The chemical problem at this site is how to cover a mixed surface. The target, a VOC domain-containing protein from Actinomycetes, presents nonpolar side chains interspersed with charged residues and exposed backbone. A binder has to bury the greasy parts without stripping the polar ones of water and leaving them unpaired.

Target sequence: MCSVHVTDPASAHEFYTGKLGFETLVAMPEGMLFVVHAPGQDVGLLLEPSDPEIAEPYRAAVYERGLPAIVFGSDDLDADIARLREAGVSVVGDVMTDPSGRSVLIDDEHGNYVQLHESVS

The starting design is an 88-residue minibinder that meets the target with its N-terminal loop and a series of strands.

Starting sequence: GRLRIYPFVFQIFYPLGDDDVLVQIQVDEDGIFFVHVLFPNGEVFFINVFFPDDFDDPDAILHVRLDGEFFEVRRSEFEDFLRDFFNR

In silico complex, binder last:
Amino acid sequence: MCSVHVTDPASAHEFYTGKLGFETLVAMPEGMLFVVHAPGQDVGLLLEPSDPEIAEPYRAAVYERGLPAIVFGSDDLDADIARLREAGVSVVGDVMTDPSGRSVLIDDEHGNYVQLHESVS
Amino acid sequence: GRLRIYPFVFQIFYPLGDDDVLVQIQVDEDGIFFVHVLFPNGEVFFINVFFPDDFDDPDAILHVRLDGEFFEVRRSEFEDFLRDFFNR
């Protein structure tokens, strides 16, 4: 169970499914309720609206500093980068390597940087 | 399709001086922690914390990437390390 605050949950739902490759668990637009998951996972990702008094200042502070709001795992980072670039997703900066593995940022077009992380094998 | 979602393991308020700190954590399948820290003044940090296989060992060494720097911190000293860093 996790969540990310997005500027527009309905548009973010189309991005997360159409570009990032997640699948829909719940889509109830009248309630601004959108939940996605990765194929083969039981874990849901809630695409939350950004409340202007609490959530939006937090989201904006993270994004302004160039920090990821959330991390997703990748089994093959180079292949995922190539696929996402082909789909028109903005890949931000260079791949970083550290003792935990390799990572890169993408922009989710809905107010967040997202880290893709490939663990050491 | 190849991306995986890492669940949140918790959020905490952590008292630090006169202010509370929000901490939000994800964990991957290999035990890597991805930590966001938000201070009341709006400062935000992102921390990678690499836990070893035997994380119950107080002498285990954590590998911490914080603010572009690397640290090796004994598990028993991790809370004090964070407190010292954020009181800098």

Every structure and outcome here comes from a computational prediction, and no binding has been measured. Each design applies script-chosen swaps to the template, meaning the best design so far, and is compared with it.

## Design 1: R65E

The binder's Arg65, on strand 5, forms a salt bridge with the target's Asp98. With its charge reversed, the design is level with the template in silico. Glu65 finds no lasting partner, and the binder's Phe70 loses the target's Pro99. The salt bridge seems dispensable in this setting, but the template keeps arginine.

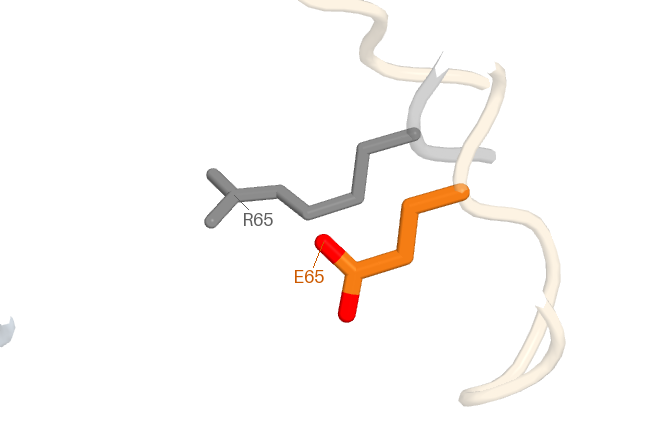
R65E, with the old binder laid onto the new pose, the old side chain gray and the new one orange; target residues, blue in close-ups, are too distant to appear. Throughout, dashed lines are the polar contacts of just the one model drawn; some don't hold up in repeat predictions, and the text doesn't count them.

## Design 2: Y6H

Tyr6, in the binder's N-terminal loop, lies along the target's Val71, Phe72 and Gly73. Histidine performs about equally, so the template stands. It covers the same residues and hydrogen bonds to the Gly73 backbone, while the binder's Phe8 loses its backbone bond to the target's Met1. Gain and loss may cancel.

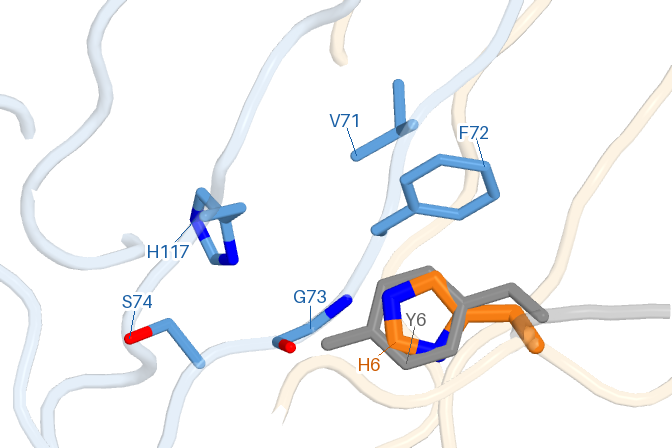
Y6H beside the target's Val71, Phe72, Gly73, Ser74 and His117.

## Design 3: Q26F/F45Y

On strand 2, the binder's Gln26 rests against the target's Ile70 and Val71 and hydrogen bonds to the Val71 backbone. Phe45, on strand 4, only grazes the target's Leu67. The pair of swaps underperforms in silico and is dropped. The binder cannot be placed reliably, leaving no new contacts to interpret. A bulky ring unable to replace glutamine's hydrogen bond is a plausible cause, though this design does not separate the swaps.

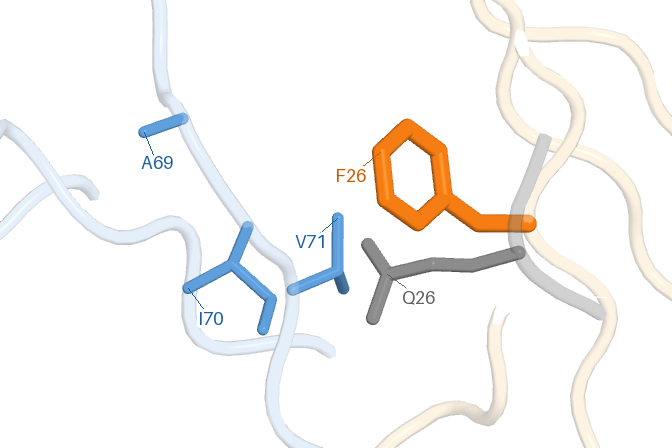
Q26F with the target's Ala69, Ile70 and Val71.

## Design 4: F50Y

The binder's Phe50, on strand 4, leans on Ser100 in a target loop. Adding a hydroxyl gives a design that outperforms the template in silico and replaces it. Tyr50 retains Ser100 and also reaches the neighboring Pro99. No new hydrogen bond appears, so the benefit probably comes from fuller coverage of this loop.

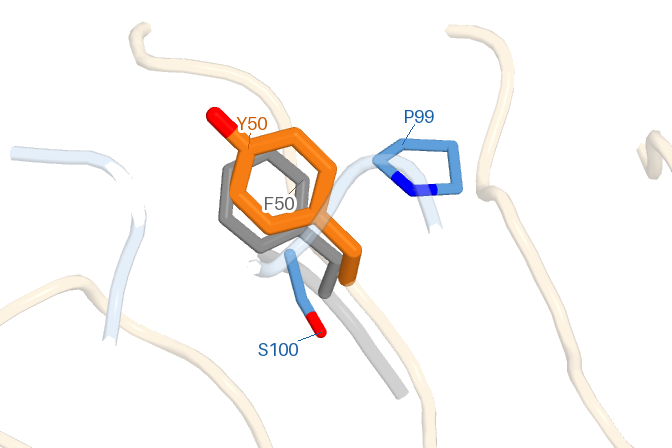
F50Y next to the target's Pro99 and Ser100.

## Design 5: N48Q

Asn48, on the same binder strand, makes only glancing contact with the target's Asp98 and Gln115. Glutamine outperforms it in silico and is carried forward. Gln48 hydrogen bonds to the target's Asp98, Ser100 and Gln115. The amide chemistry is unchanged, but an extra methylene apparently brings it within reach of a polar cluster, where its ability to both donate and accept is useful.

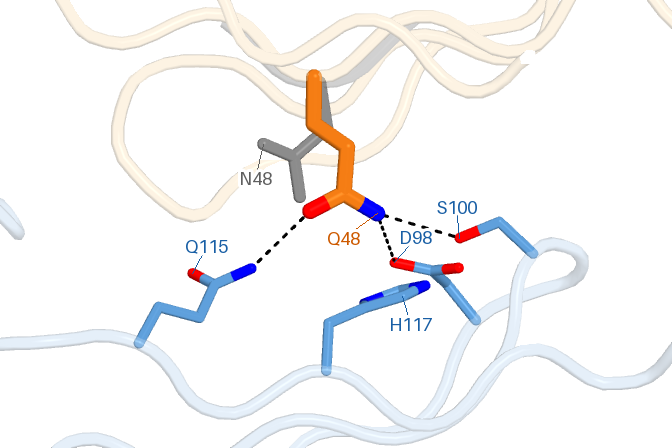
N48Q among the target's Asp98, Ser100, Gln115 and His117.

## Design 6: F8Y

The binder's loop residue Phe8 pairs its backbone with that of the target's Met1 and lies against Cys2 and Ser3. Tyrosine makes no appreciable difference and is not kept. The Met1 and Cys2 contacts persist, and a hydrogen bond to the Ser3 backbone replaces the packing there, apparently an even exchange.

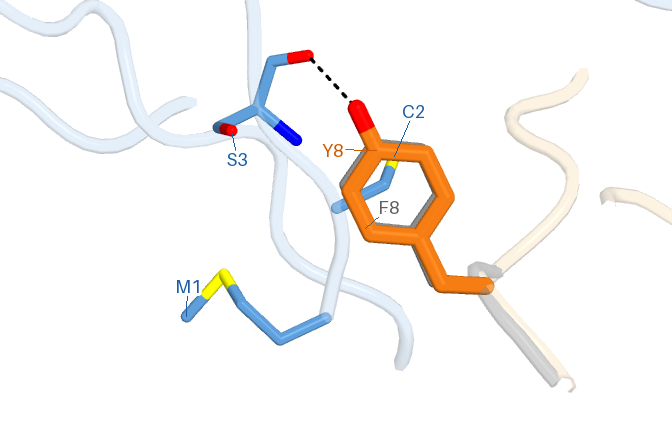
F8Y alongside the target's Met1, Cys2 and Ser3.

## Design 7: L3K/L38R

Leu3, in the binder's N-terminal loop, nestles among the target's Phe22, Phe72, Asp80 and Leu116, while Leu38 on strand 3 meets the target's Tyr58. Making both basic yields a rough tie, and the template is unchanged.

Lys3 gains a salt bridge to the target's Asp80 and a bond to its Leu20 backbone, but gives up Phe72 and approaches the like charge of its Arg83. The binder's Arg4 also loses its salt bridge to the target's Asp75, while Arg38 still lies on Tyr58. The new polar contacts seem only to offset their costs.

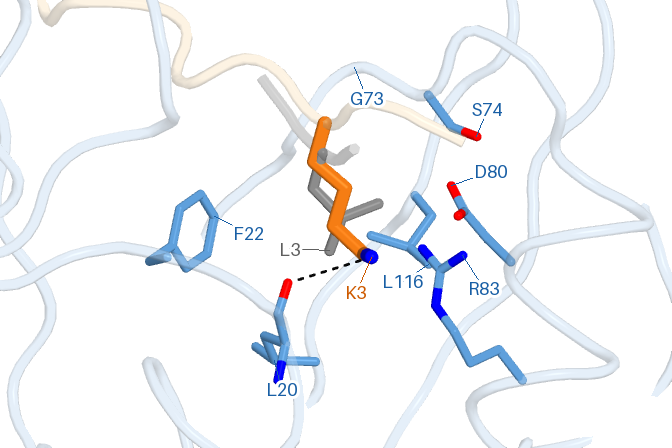
L3K amid target residues including Leu20, Phe22, Asp80, Arg83 and Leu116.

## Design 8: H36N/L66I

The binder's His36, on strand 3, hydrogen bonds to the backbone of the target's Pro68 and touches Ala69. Leu66, on strand 5, has no persistent target contact. Together the swaps outperform the template in silico, and both are adopted. Asn36 keeps the backbone bond and releases Ala69, while Ile66 stays off the interface. A compact donor may fit more easily, or isoleucine may favor the strand, but neither swap can be credited alone.

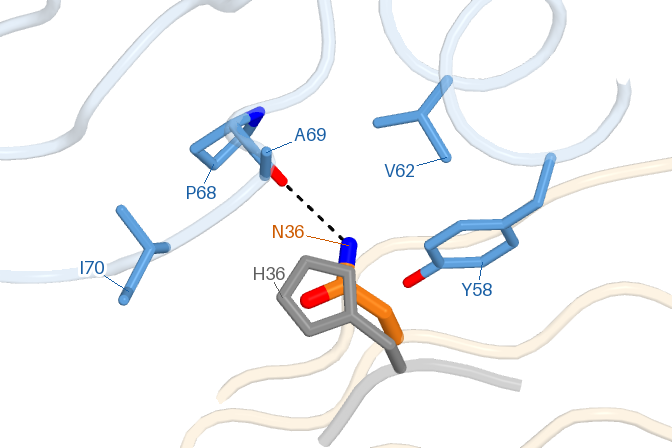
H36N with the target's Tyr58, Val62, Pro68, Ala69 and Ile70.

## Design 9: I32V/D54G

Ile32, on the binder's strand 3, contacts the target's Ser100, whereas the binder's loop residue Asp54 has no steady partner on the target. This design outperforms the template in silico and takes its place. Val32 still meets Ser100, and Gly54 remains uninvolved.

The differences lie nearby: the binder's Asp28 gains a hydrogen bond to the target's His117, and its Glu29 takes over from Asp30 in bonding to the target's Ser119. The binder's Arg65 loses a bond to the target's Ser103. A smaller residue at 32 might let the adjacent turn settle differently, although the glycine could contribute too.

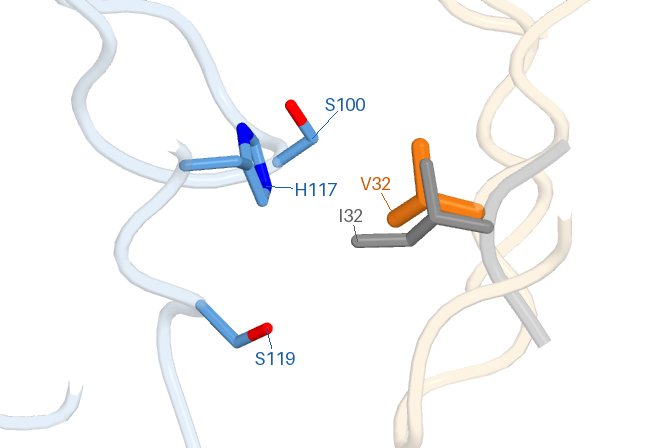
I32V near the target's Ser100, His117 and Ser119.

## Design 10: F34W/F46I

The binder's Phe34, on strand 3, covers the target's Val71 and His117. Phe46, on strand 4, sits against the target's Leu67, Pro68, Val71 and Gln115. Changing both underperforms in silico by a wide margin, and the phenylalanines stay. The prediction gives no trustworthy arrangement of the complex. Tryptophan may crowd the patch around Val71, isoleucine may leave it underfilled, or both.

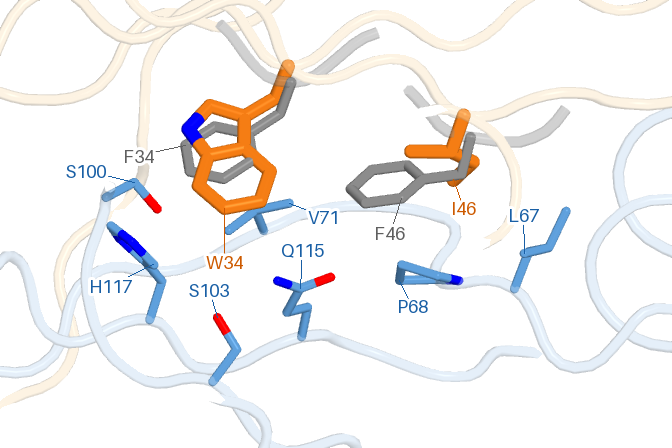
F34W/F46I with target residues including Leu67, Pro68, Val71, Gln115 and His117.

## Design 11: F45Y

The binder's Phe45 just brushes the target's Arg65 and Leu67. On its own, tyrosine roughly matches the template and is not adopted. It rests more fully on that arginine, while the binder's Asp28 loses its bond to the target's His117. This tolerance points to Q26F as the likelier liability in design 3, though the template has changed since.

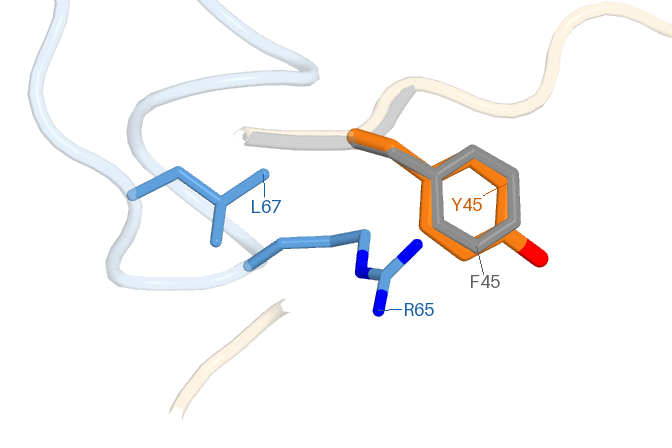
F45Y beside the target's Arg65 and Leu67.

## Design 12: R75Q

Arg75 belongs to the binder's helix and makes no sustained contact with the target. Removing its charge is neutral in silico, so arginine remains. Gln75 is equally detached, as fits a position outside the interface, and the loss of some packing on the target's Ser119 and Leu67 has no evident cost.

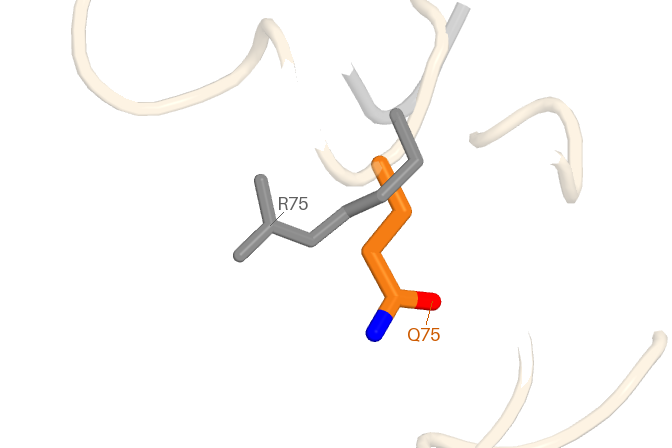
R75Q, with no target residue near enough to draw.

## Design 13: G31N/F45Y

Gly31, on the binder's strand 3, has no regular target contact, and Phe45 skims the target's Arg65 and Leu67. The result is on a par with the template, which is retained. Asn31 finds no partner and Tyr45 stays marginal, suggesting that its closer contact in design 11 is not a robust feature.

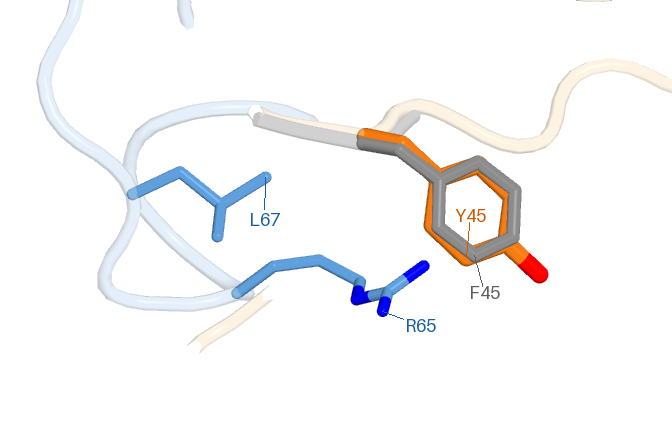
The F45Y swap of this pair, with the target's Arg65 and Leu67.

## Design 14: D67S

The binder's loop residue Asp67 forms a salt bridge with the target's Arg65 and touches the target's Leu67. Serine neither outperforms nor underperforms it in silico, and is left behind. The bridge disappears, Leu67 is scarcely contacted, and the binder's Asp28 loses its bonds to the target's His117 and Ser119. These polar contacts may offer little over interactions with water.

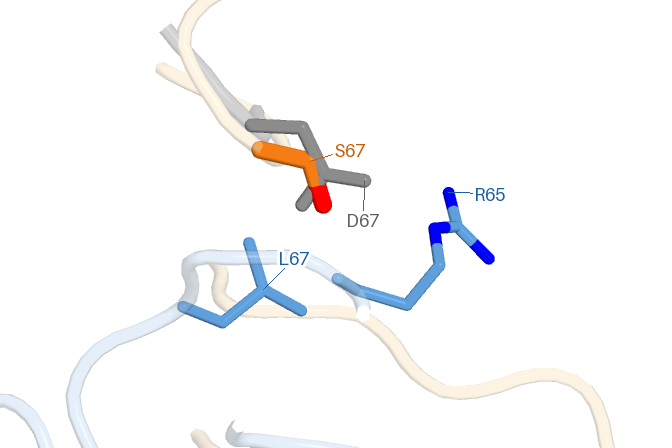
D67S near the target's Arg65 and Leu67.

## Design 15: P15Q/F45Y

Pro15, in a binder loop, lightly touches the target's Ile54, much as Phe45 does the target's Arg65 and Leu67. The design comes out about even, and neither swap is kept. Gln15 has no stable contact, and Tyr45 leans on the arginine. Hydrogen bonds to the target's Ala69 backbone and His117 drop out, without an apparent net penalty.

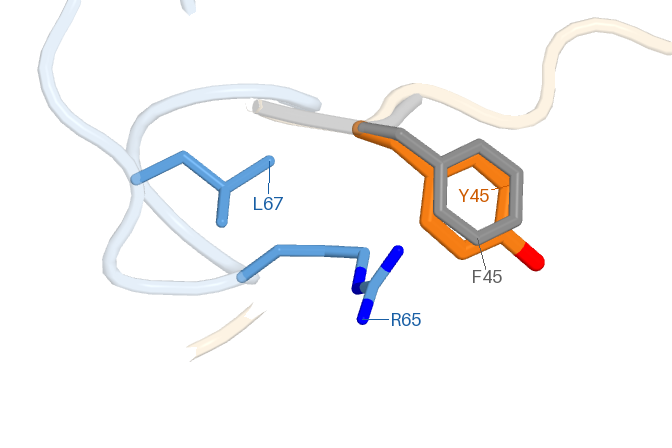
F45Y in the P15Q/F45Y design, with the target's Arg65 and Leu67.

## Design 16: Q26V

In the current template, the binder's Gln26 lies against the target's Val71 and hydrogen bonds to its backbone. Valine underperforms heavily in silico and is discarded. It makes no steady target contact, and the binder's N-terminal loop loosens too: Pro7 leaves the target's Val43, and Phe8 loses the target's Met1 and Ser3.

Valine suits a strand, but it is short and its side chain cannot hydrogen bond. Taken with the phenylalanine in design 3, this suggests that the position needs a polar tip able to reach the target backbone.

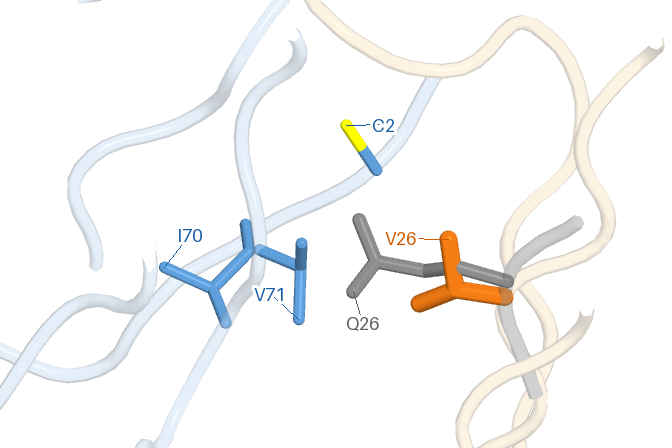
Q26V with the target's Cys2, Ile70 and Val71.

## Design 17: F45I

Here the binder's Phe45, at the fringe of the target's Arg65 and Leu67, becomes a branched aliphatic residue. Performance is essentially unchanged, as is the template. Ile45 only grazes Leu67, so an aromatic ring appears unnecessary here.

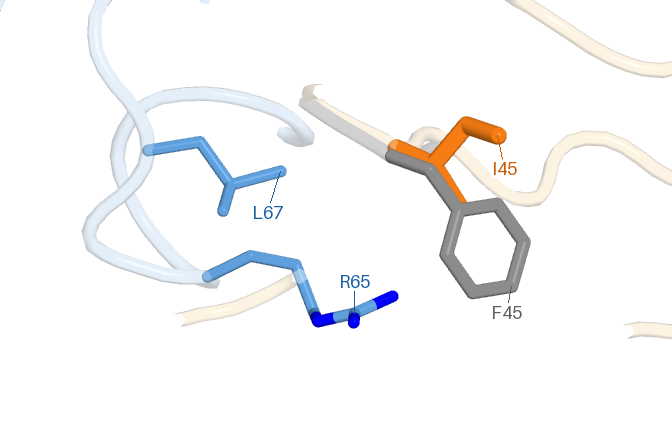
F45I next to the target's Arg65 and Leu67.

## Design 18: F45M

Flexible methionine now replaces the same binder ring, with its faint contacts to the target's Arg65 and Leu67. The design keeps pace with the template without displacing it. Met45 brushes Leu67, and the similar results for tyrosine, isoleucine and methionine imply that this position contributes little to predicted binding.

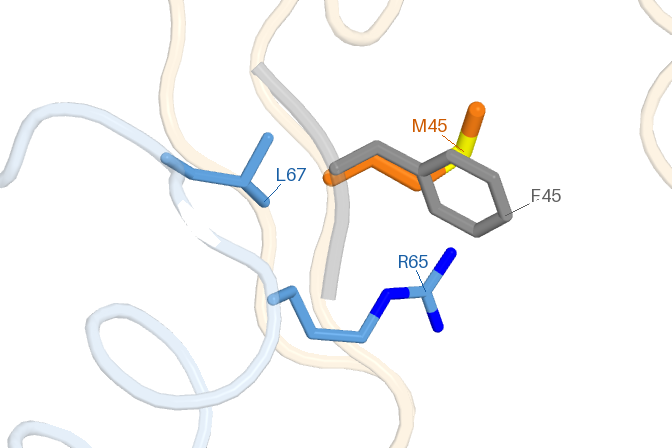
F45M alongside the target's Arg65 and Leu67.

## Design 19: E29A/F46I

The binder's loop residue Glu29 touches and hydrogen bonds to the target's Ser119, and Phe46 spans the target's Leu67, Pro68, Val71 and Gln115. In silico this combination greatly underperforms the template and is rejected. No reliable placement of the binder emerges. F46I is shared with design 10, making loss of that broad ring the simplest explanation, but it is never tested alone and E29A may also matter.

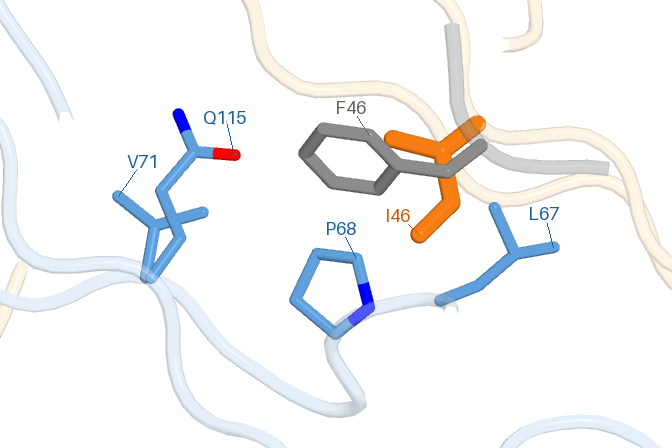
F46I with the target's Leu67, Pro68, Val71 and Gln115.

## The final design and what the target favors

The best design is design 9, which carries I32V/H36N/N48Q/F50Y/D54G/L66I. It far outperforms the start in silico, and its interface is predicted with confidence.

Final sequence: GRLRIYPFVFQIFYPLGDDDVLVQIQVDEDGVFFVNVLFPNGEVFFIQVYFPDGFDDPDAILHVRIDGEFFEVRRSEFEDFLRDFFNR

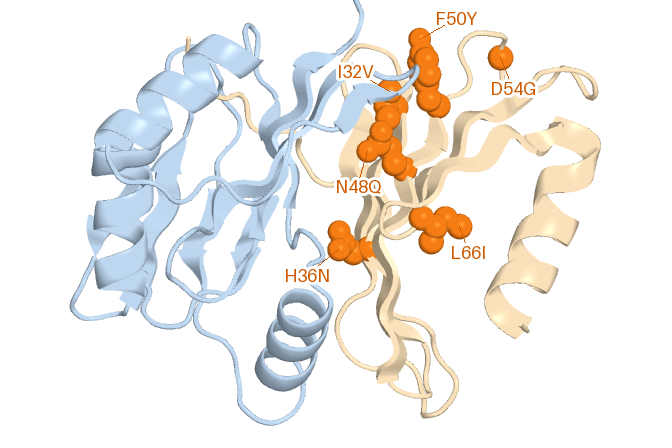
The whole final complex, with the target pale blue, the binder pale orange and the side chains that differ from the start as orange spheres.

The predictions favor a binder that covers the target's stretch from Leu67 to Val71 with aromatic rings while satisfying its backbone with amides. On the binder, that means phenylalanines at 34 and 46, glutamine at 26 and a donor such as asparagine at 36. Toward the target's Asp98 to Ser100 segment, the best-supported choices are glutamine at binder position 48, for its reach, and tyrosine at 50, for its coverage. Val32, Asn36, Gly54 and Ile66 of the binder are supported only as members of pairs.

The binder's N-terminal loop supplies a further contact area, with Leu3 and Ile5 on the target's Phe22 and Phe72 and backbone bonds to its Gly73 and Met1. It accepts the alternatives tried at 3, 6 and 8 without gain. Binder positions 45 and 75 are similarly permissive, and the salt bridges from 65 and 67 each appear dispensable.

The changes to avoid, on these predictions, are a nonpolar residue at binder position 26 and reshaping of the aromatic pair, most probably the loss of the ring at 46. What they favor is keeping that core intact and matching the length and shape of nearby side chains to the target groups they face.